Side-chain substitutions in a minibinder against excinuclease ABC subunit B

Target, excinuclease ABC subunit B from Paracoccaceae (possibly a single domain): MTHPLSRLVLTLPLLLIACGTPQERCIGTATRDLRTLNGLIEESQANLARGFAYEEYTVTRSRWVRCQSAPVRDSKGNLKSGGSYMCLDDYTDTVRRPVSIDLAAERRKLDGMLEKKRELNRVAAAQIEGCKAQFPE

Starting minibinder, 82 residues: GDDDDAALLDALSRAFTNGDVALLERAVRRFRRRRRRGGPSPYVDRYFRAYLRLFAAFNAPKLSASQRRLIARALRELDDDD

Predicted complex (target, then binder):
């Protein structure tokens, strides 16, 4: 005979996986800006390692797609399919290209971000402690 | 030109690192003037957008109402060009 408690235990973890806990959401908000800064640091480090940066730009491309004709009415007023036809669909594509950058300026930029990161780590640590106090798990 | 782009990004980077609101305001005004002449490169625009958002997030108590409005306008102009 299976106990009802066994079924409840199995369902509880699934609910937690589907939604962040209040504490997890609080910490996520508190660390969002630090994660953005870390992304810029990583990008700048990659640029210095490669010796150039990337620049994104958009291009318009075309592809053939199936378009639907407007429905037509028959002699009784009933809507009938108007069929389909091939048509050109323009879409936007994002591509990257290498760009030259001033590597000395990029290193100064990286050094400034690393210095700021130390300050912001302290701020985020305090906010994380606040989240744990407000939403204990 | 490229020298102007580098100077804009350097000024914004220094303002961000030091929490220097006056330098930030000058950099944002220069950036907006530069955009009206055909803009900096997309590379500079992306860094400018990120630095402005981070500066506003971390230095909000130091910003005047007019400085907050200036930053918001610059961010809208960057987002509208996307």
């Amino acid at each position: 005979m299976t106990h009802p408690l066994s079924r409840l235990v199995l369902t509880l973890p699934l609910l937690l996986i589907a939604c962040g806990t209040p504490q997890e959401r609080c910490i996520g908000t508190a660390t969002r800006d630090l994660r953005t800064l870390n992304g810029l640091i990583e990008e700048s480090q990659a640029n210095l390692a490669r010796g150039f940066a990337y620049e994104e730009y958009t291009v318009t491309r075309s592809r053939w797609v199936r378009c639907q004709s407007a429905p037509v009415r028959d002699s009784k007023g009933n809507l009938k399919s108007g069929g389909s036809y091939m048509c050109l669909d323009d879409y936007t594509d994002t591509v990257r290209r290498p760009v030259s950058i001033d590597l000395a300026a990029e290193r100064r930029k990286l050094d400034g971000m690393l210095e700021k990161k130390r300050e912001l780590n302290r701020v985020a640590a305090a906010q994380i402690e606040g989240c744990k106090a407000q939403f204990p798990e | 030109g490229d020298d102007d782009d580098a100077a804009l990004l350097d000024a914004l980077s220094r303002a961000f690192t030091n929490g220097d609101v006056a330098l930030l305001e000058r950099a944002v005004r220069r950036f907006r003037r530069r955009r009206r002449r055909g803009g900096p490169s997309p590379y500079v625009d992306r860094y400018f957008r990120a630095y402005l958002r981070l500066f506003a997030a971390f230095n909000a108590p130091k910003l005047s109402a007019s400085q907050r409005r200036l930053i918001a306008r610059a961010l809208r102009e960057l987002d509208d060009d996307d």

The site lies mainly on two helical stretches of the target, Asp33 to Asn47 and Ala105 to Leu120, where leucines and a methionine sit among charged residues. A strand and a loop add Ala53, Glu55 and Ile101. The binder meets this surface with helices 1 and 3. All structures and outcomes here come from a structural model and are plausible predictions that no experiment has checked. Each variant is built on, and compared with, the best design so far, called the parent; substitutions are always in the binder.

The first variant, p.Leu9Asp, replaces a helix 1 leucine that rests against target Lys109. The prediction places it below the parent. Asp9 lies near target Glu106, and binder Thr17 loses its contact with target Gly112. Like-charge repulsion and lost packing probably both contribute.

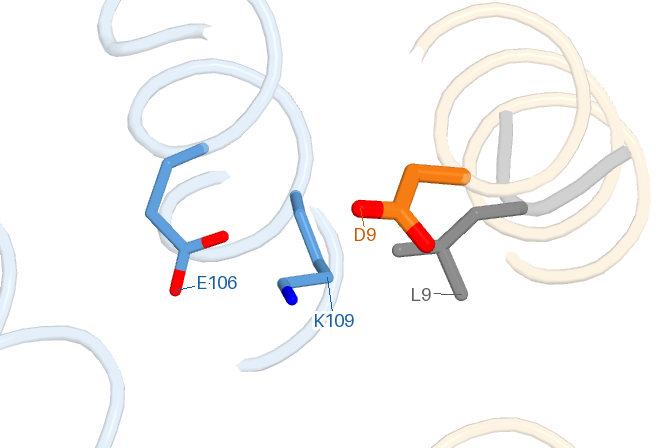
Close-up of p.Leu9Asp with target Glu106 and Lys109, showing the old side chain in gray, the new one in orange and target residues in blue. Only one of the repeated predictions is pictured each time, with dashes for its possible hydrogen bonds; the text goes by what most predictions agree on, which may be fewer bonds.

In p.Thr17Ser/p.Pro42Arg, the residues replaced lie against target Gly112 and Glu55, respectively. Judged against the parent, the modelled hold is looser. Ser17 only grazes the target, while Arg42 keeps the Glu55 contact and adds a backbone hydrogen bond to it. Losing the threonine methyl may matter, but the two effects cannot be separated.

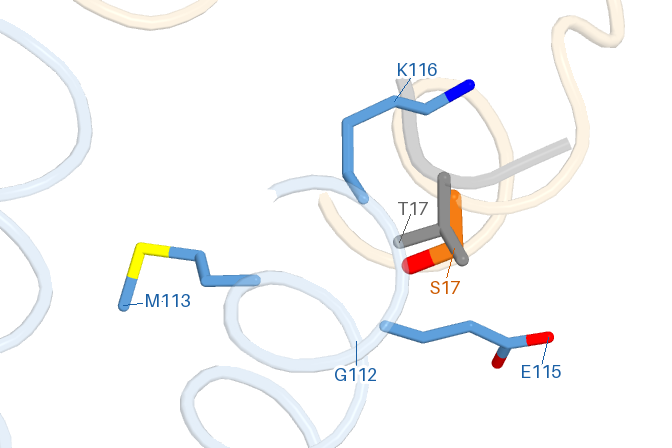
The p.Thr17Ser substitution beside target Gly112, Met113, Glu115 and Lys116.

The variant p.Phe16Asp/p.Tyr51Val changes two aromatics: Phe16 touches target Leu37 and Lys116, and Tyr51 touches target Lys109 and Met113. Its predicted affinity trails the parent's by a wide margin. No reliable bound arrangement emerges, perhaps because so much nonpolar surface is removed at once.

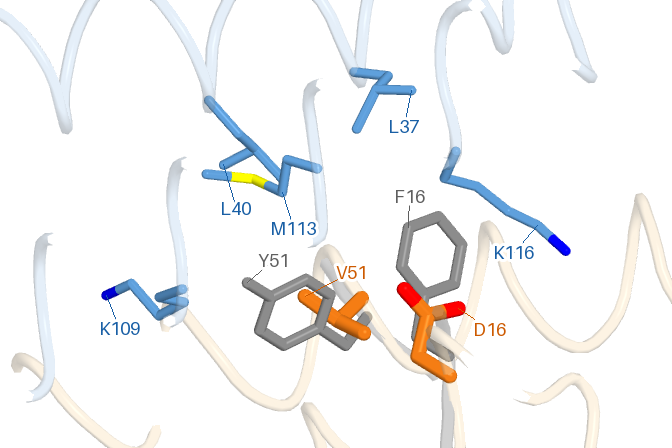
The p.Phe16Asp/p.Tyr51Val variant laid onto the parent's pose, with target Leu37, Lys109, Met113 and Lys116.

With p.Tyr43Asn, helix 3 exchanges a tyrosine that contacts target Ala53 and Ile101 and hydrogen-bonds to Glu106 and Lys109. Variant and parent are predicted to bind about equally. The binder shifts, leaving Asn43 just brushing target Tyr54, Glu55 and Glu56. A salt bridge to target Arg108 is lost, while binder Tyr51 and Phe58 gain contacts with target Leu40 and Lys116, which may compensate. The parent is kept.

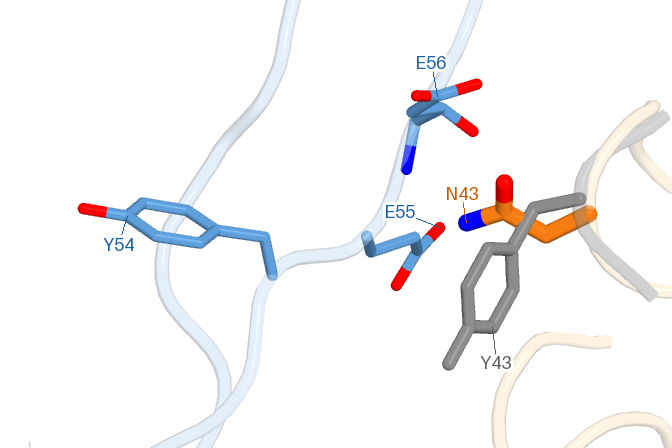
The p.Tyr43Asn site near target Tyr54, Glu55 and Glu56, with the parent laid onto the new pose.

Next, p.Thr17Glu alters the threonine lying against target Gly112. In silico, affinity declines sharply relative to the parent. The binder cannot be placed with confidence. A glycine lets a neighbouring helix come close, so a long, charged side chain may fit poorly here, especially near target Glu115.

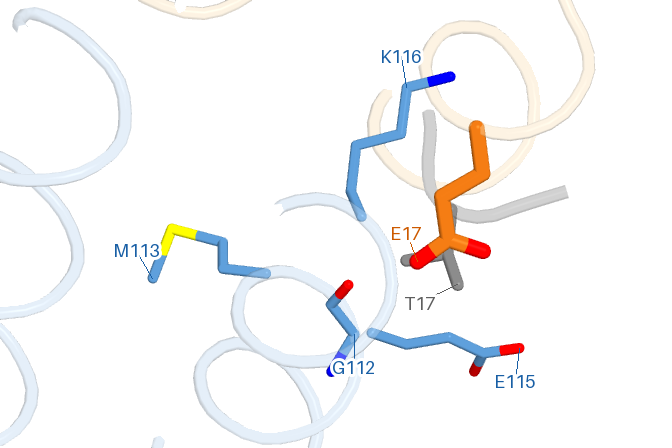
The p.Thr17Glu substitution with target Gly112, Met113, Glu115 and Lys116.

The substitution p.Tyr47Asp replaces a ring set against target Glu43 and Lys109. Interaction with the target is expected to be disfavoured. Asp47 forms a salt bridge with Lys109 but also sits near the negative Glu43, and the new ion pair apparently cannot offset that repulsion and the missing ring.

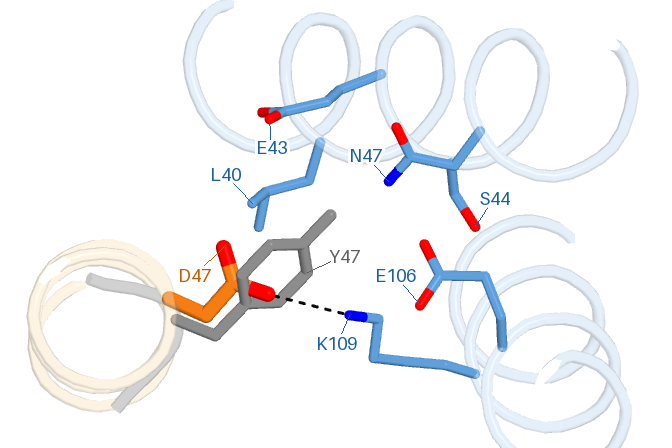
The p.Tyr47Asp substitution among target Leu40, Glu43, Glu106 and Lys109.

In p.Tyr51Phe, the ring touching target Lys109 and Met113 sheds its hydroxyl. The prediction places this variant above the parent. Phe51 keeps both partners, so the contacts alone do not explain the gain; possibly the hydroxyl is costly to bury beside methionine and the hydrocarbon part of lysine. This variant becomes the parent.

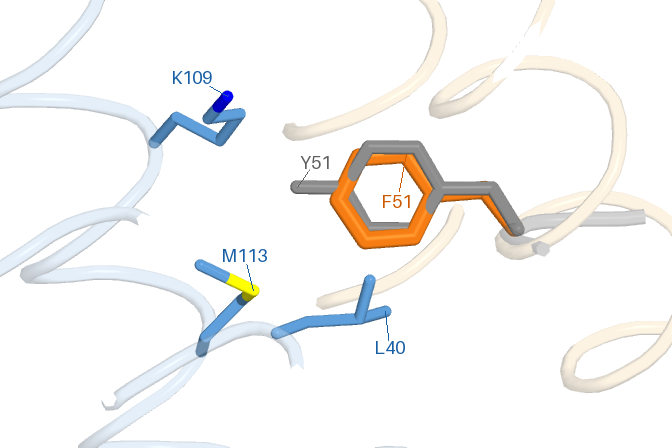
The p.Tyr51Phe substitution with target Leu40, Lys109 and Met113.

The variant p.Leu54Val shortens a helix 3 side chain that nestles against target Asp33, Thr36 and Leu37. Its modelled hold is far looser than the parent's. No dependable pose is found. Valine branches close to the backbone and suits helices less well, so it may both fall short of the target and unsettle the helix.

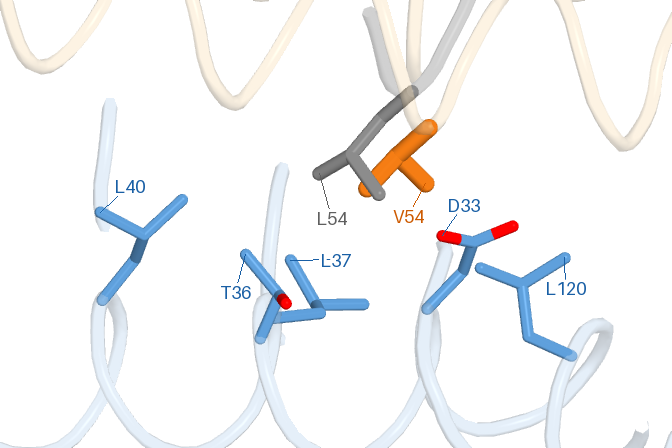
The p.Leu54Val substitution facing target Asp33, Thr36 and Leu37.

In p.Tyr43Arg/p.Leu54Val, that same substitution is paired with replacement of the tyrosine bonded to target Glu106 and Lys109. Computed affinity falls far short of the parent's. Arg43 lies near the like-charged Lys109, and Val54 retains only target Asp33 of the leucine's partners. Since p.Leu54Val alone is very costly, arginine's share is unclear.

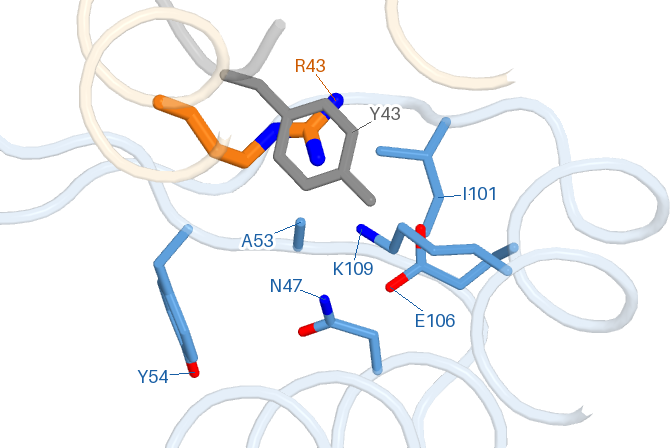
The p.Tyr43Arg substitution with target Ala53, Ile101, Glu106 and Lys109.

With p.Ala50Arg, a long, positive side chain replaces a methyl group touching target Leu40. The variant is predicted to bind more weakly than the parent. Arg50 still touches Leu40 and adds a salt bridge to target Glu43, so the contacts do not account for the loss. Confining and partly desolvating arginine may cost more than the bridge returns.

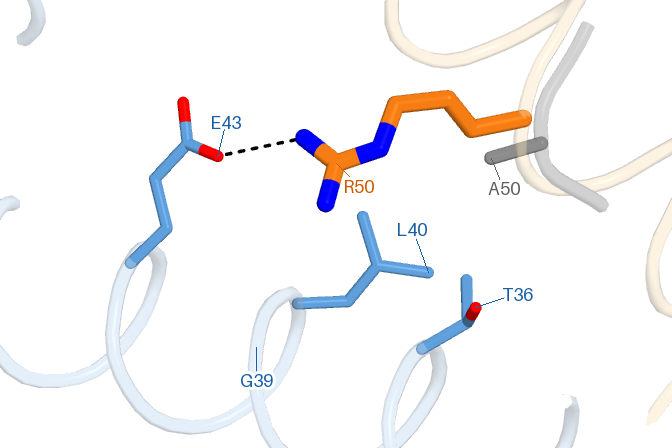
The p.Ala50Arg substitution beside target Thr36, Gly39, Leu40 and Glu43.

The substitution p.Phe51Trp enlarges the ring lying against target Lys109 and Met113. In silico, affinity drops far below the parent's. The model settles on no trustworthy complex. With phenylalanine also preferred to tyrosine, this suggests a snug, nonpolar space.

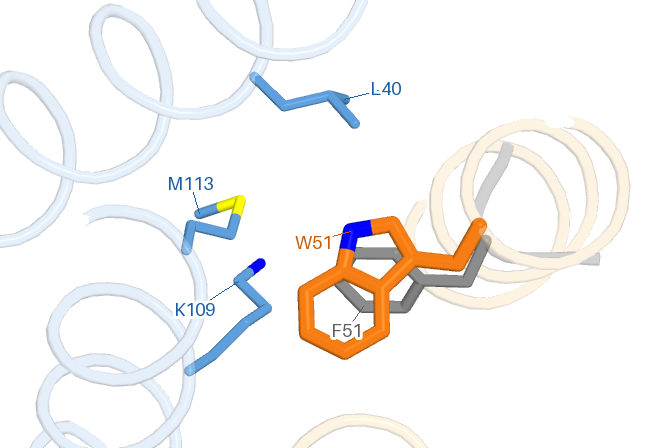
The p.Phe51Trp substitution with target Leu40, Lys109 and Met113.

On helix 1, p.Phe16Glu puts an acid in place of the ring contacting target Leu37 and Lys116. Interaction is expected to be strongly disfavoured. There is no reliable pose to inspect, but any pairing with Lys116 seems a poor replacement for the ring's packing.

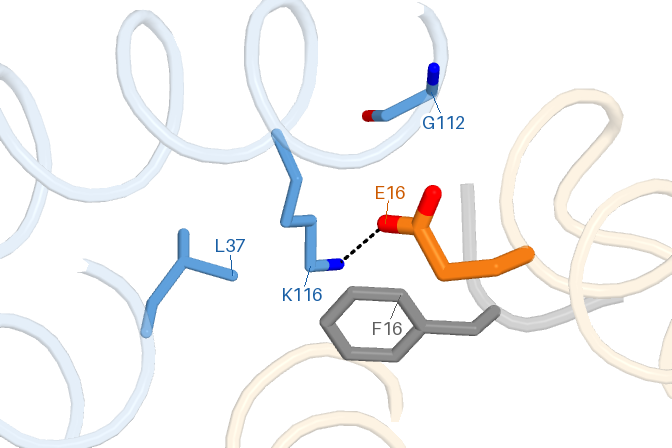
The p.Phe16Glu substitution near target Leu37, Gly112 and Lys116.

The variant p.Phe16Ile swaps the same ring, against target Leu37 and Lys116, for a branched aliphatic group. The prediction puts it far below the parent. Its placement is again uncertain, which suggests that hydrophobicity is not enough and that the ring's reach or flat shape matters.

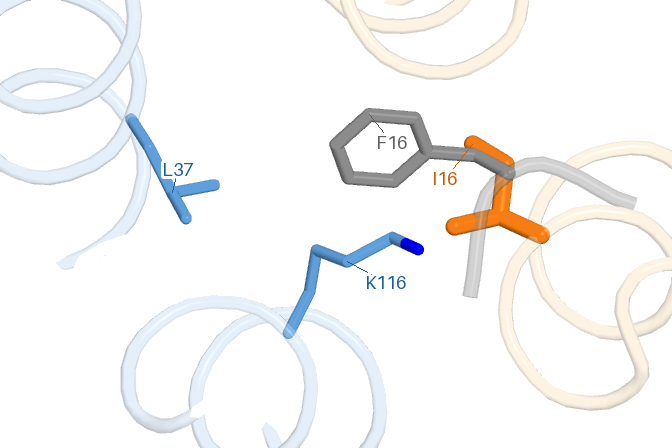
The p.Phe16Ile substitution with target Leu37 and Lys116.

In p.Asp10Gln, a neutral amide replaces the acid that forms a salt bridge with target Arg108. Judged against the parent, the computed hold is looser. Gln10 scarcely reaches Arg108, so the charge pairing appears to be useful.

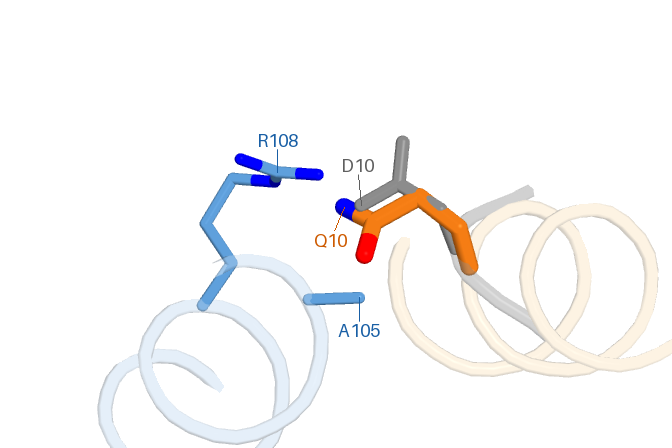
The p.Asp10Gln substitution beside target Ala105 and Arg108.

The pair p.Leu54Ser/p.Phe58Val shrinks the leucine on target Asp33, Thr36 and Leu37 and the phenylalanine on target Leu120. Predicted affinity trails the parent's by a long way. No convincing complex forms, probably because this end of helix 3 loses nonpolar bulk, although the part played by position 58 is not isolated.

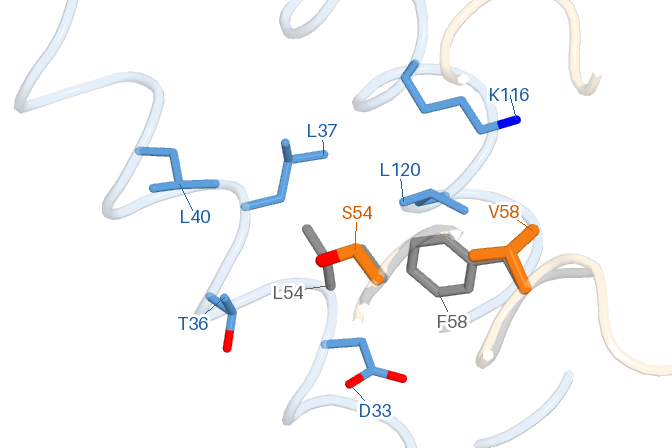
The p.Leu54Ser/p.Phe58Val variant laid onto the parent's pose, with target Asp33, Thr36, Leu37 and Leu120.

With p.Phe16Trp, the ring on target Leu37 and Lys116 stays aromatic but grows. The variant is predicted to bind much more weakly than the parent. Its pose is unresolved. Given the glutamate and isoleucine results, the site seems to select for phenylalanine's size and shape together.

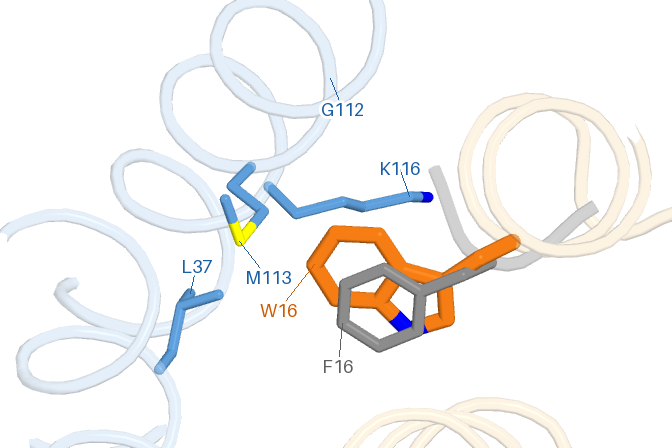
The p.Phe16Trp substitution among target Leu37, Gly112, Met113 and Lys116.

The variant p.Asp3Ala/p.Asn18Arg changes two helix 1 residues that have no persistent contact with the target. In silico, affinity improves over the parent. Neither new residue makes a lasting contact either, so the interface offers no explanation. Altered overall charge or helix stability may be responsible, and neither substitution can be credited alone. Both are carried into the new parent.

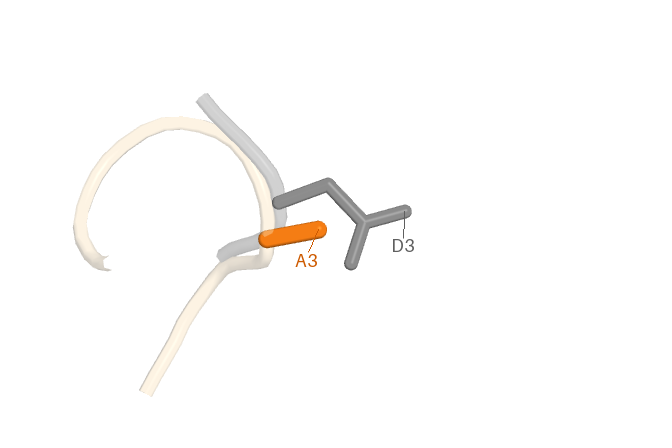
The p.Asp3Ala substitution, with no target residue close enough to draw.

Then p.Tyr47Trp enlarges a ring that, in this parent, touches target Leu40, Glu43 and Lys109. Interaction with the target is expected to be favoured. Trp47 keeps those partners and also reaches target Met113, so the broader ring probably fills more of the space between the target helices. This variant becomes the parent.

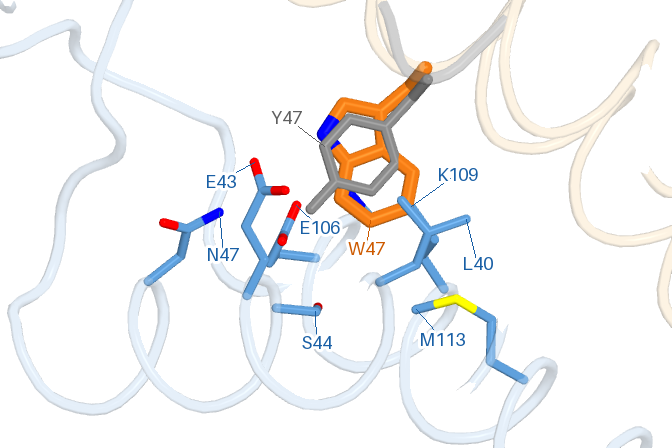
The p.Tyr47Trp substitution with target Leu40, Glu43, Lys109 and Met113.

In p.Tyr43Arg/p.Trp47Asp, charged residues replace that tryptophan and the tyrosine contacting target Ala53, Ile101, Glu106 and Lys109. The prediction places the variant below the parent. Arg43 makes a backbone hydrogen bond with target Glu55 but lies near Lys109, while Asp47 pairs with Lys109 but lies near target Glu43. Repulsion and lost aromatic packing likely outweigh the new polar contacts.

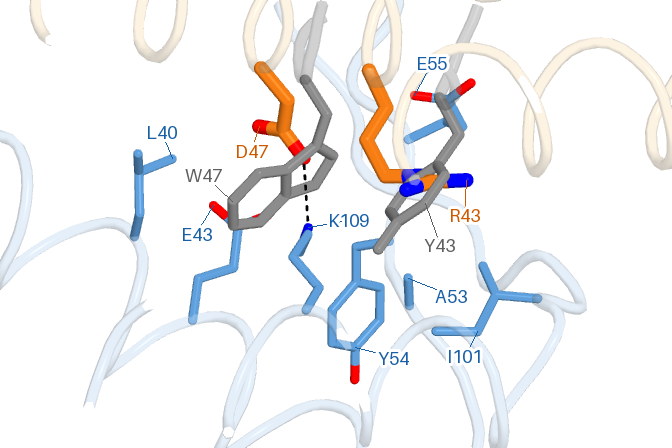
The p.Tyr43Arg/p.Trp47Asp substitutions with target Glu43, Ala53, Glu55, Ile101 and Lys109.

The best design overall carries p.Asp3Ala/p.Asn18Arg/p.Tyr47Trp/p.Tyr51Phe. It has a confidently modelled interface and is predicted to bind far better than the starting design.

Final sequence: GDADDAALLDALSRAFTRGDVALLERAVRRFRRRRRRGGPSPYVDRWFRAFLRLFAAFNAPKLSASQRRLIARALRELDDDD

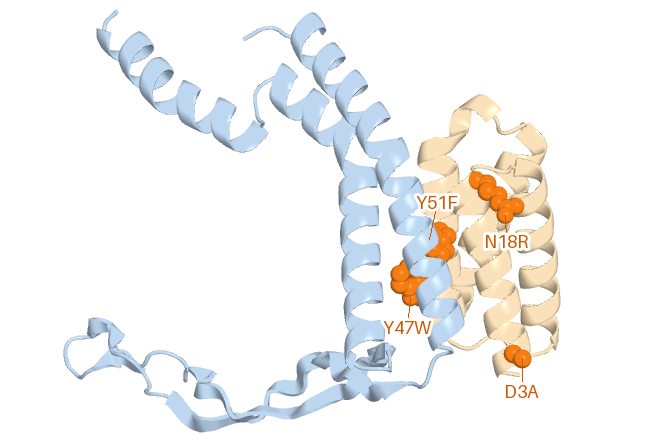
The whole final complex, with the target in pale blue, the binder in pale orange and side chains that differ from the start as orange spheres.

Against this target, the predictions favour a closely fitted nonpolar core: binder Phe16 on target Leu37 and Lys116, binder Phe51 on target Lys109 and Met113, and binder Leu54 on target Asp33, Thr36 and Leu37. Extra bulk helps at binder position 47, where tryptophan spans target Leu40 and Met113, but tryptophan is strongly disfavoured at 16 and 51. Around the core, the binder does better with leucine at 9, aspartate at 10 opposite target Arg108, threonine at 17 against target Gly112, and alanine at 50 than with the alternatives tried. Binder position 43 tolerates asparagine with a shift in pose, and Ala3 with Arg18 helps as a pair without steady target contact.

The predictions argue against shortening binder Leu54, replacing Phe16, or placing acids at binder positions 9, 17 and 47. Opposite charges lie close together on this target, so a charged side chain that pairs with one can be repelled by its neighbour, and well-fitted packing appears to be the more dependable gain.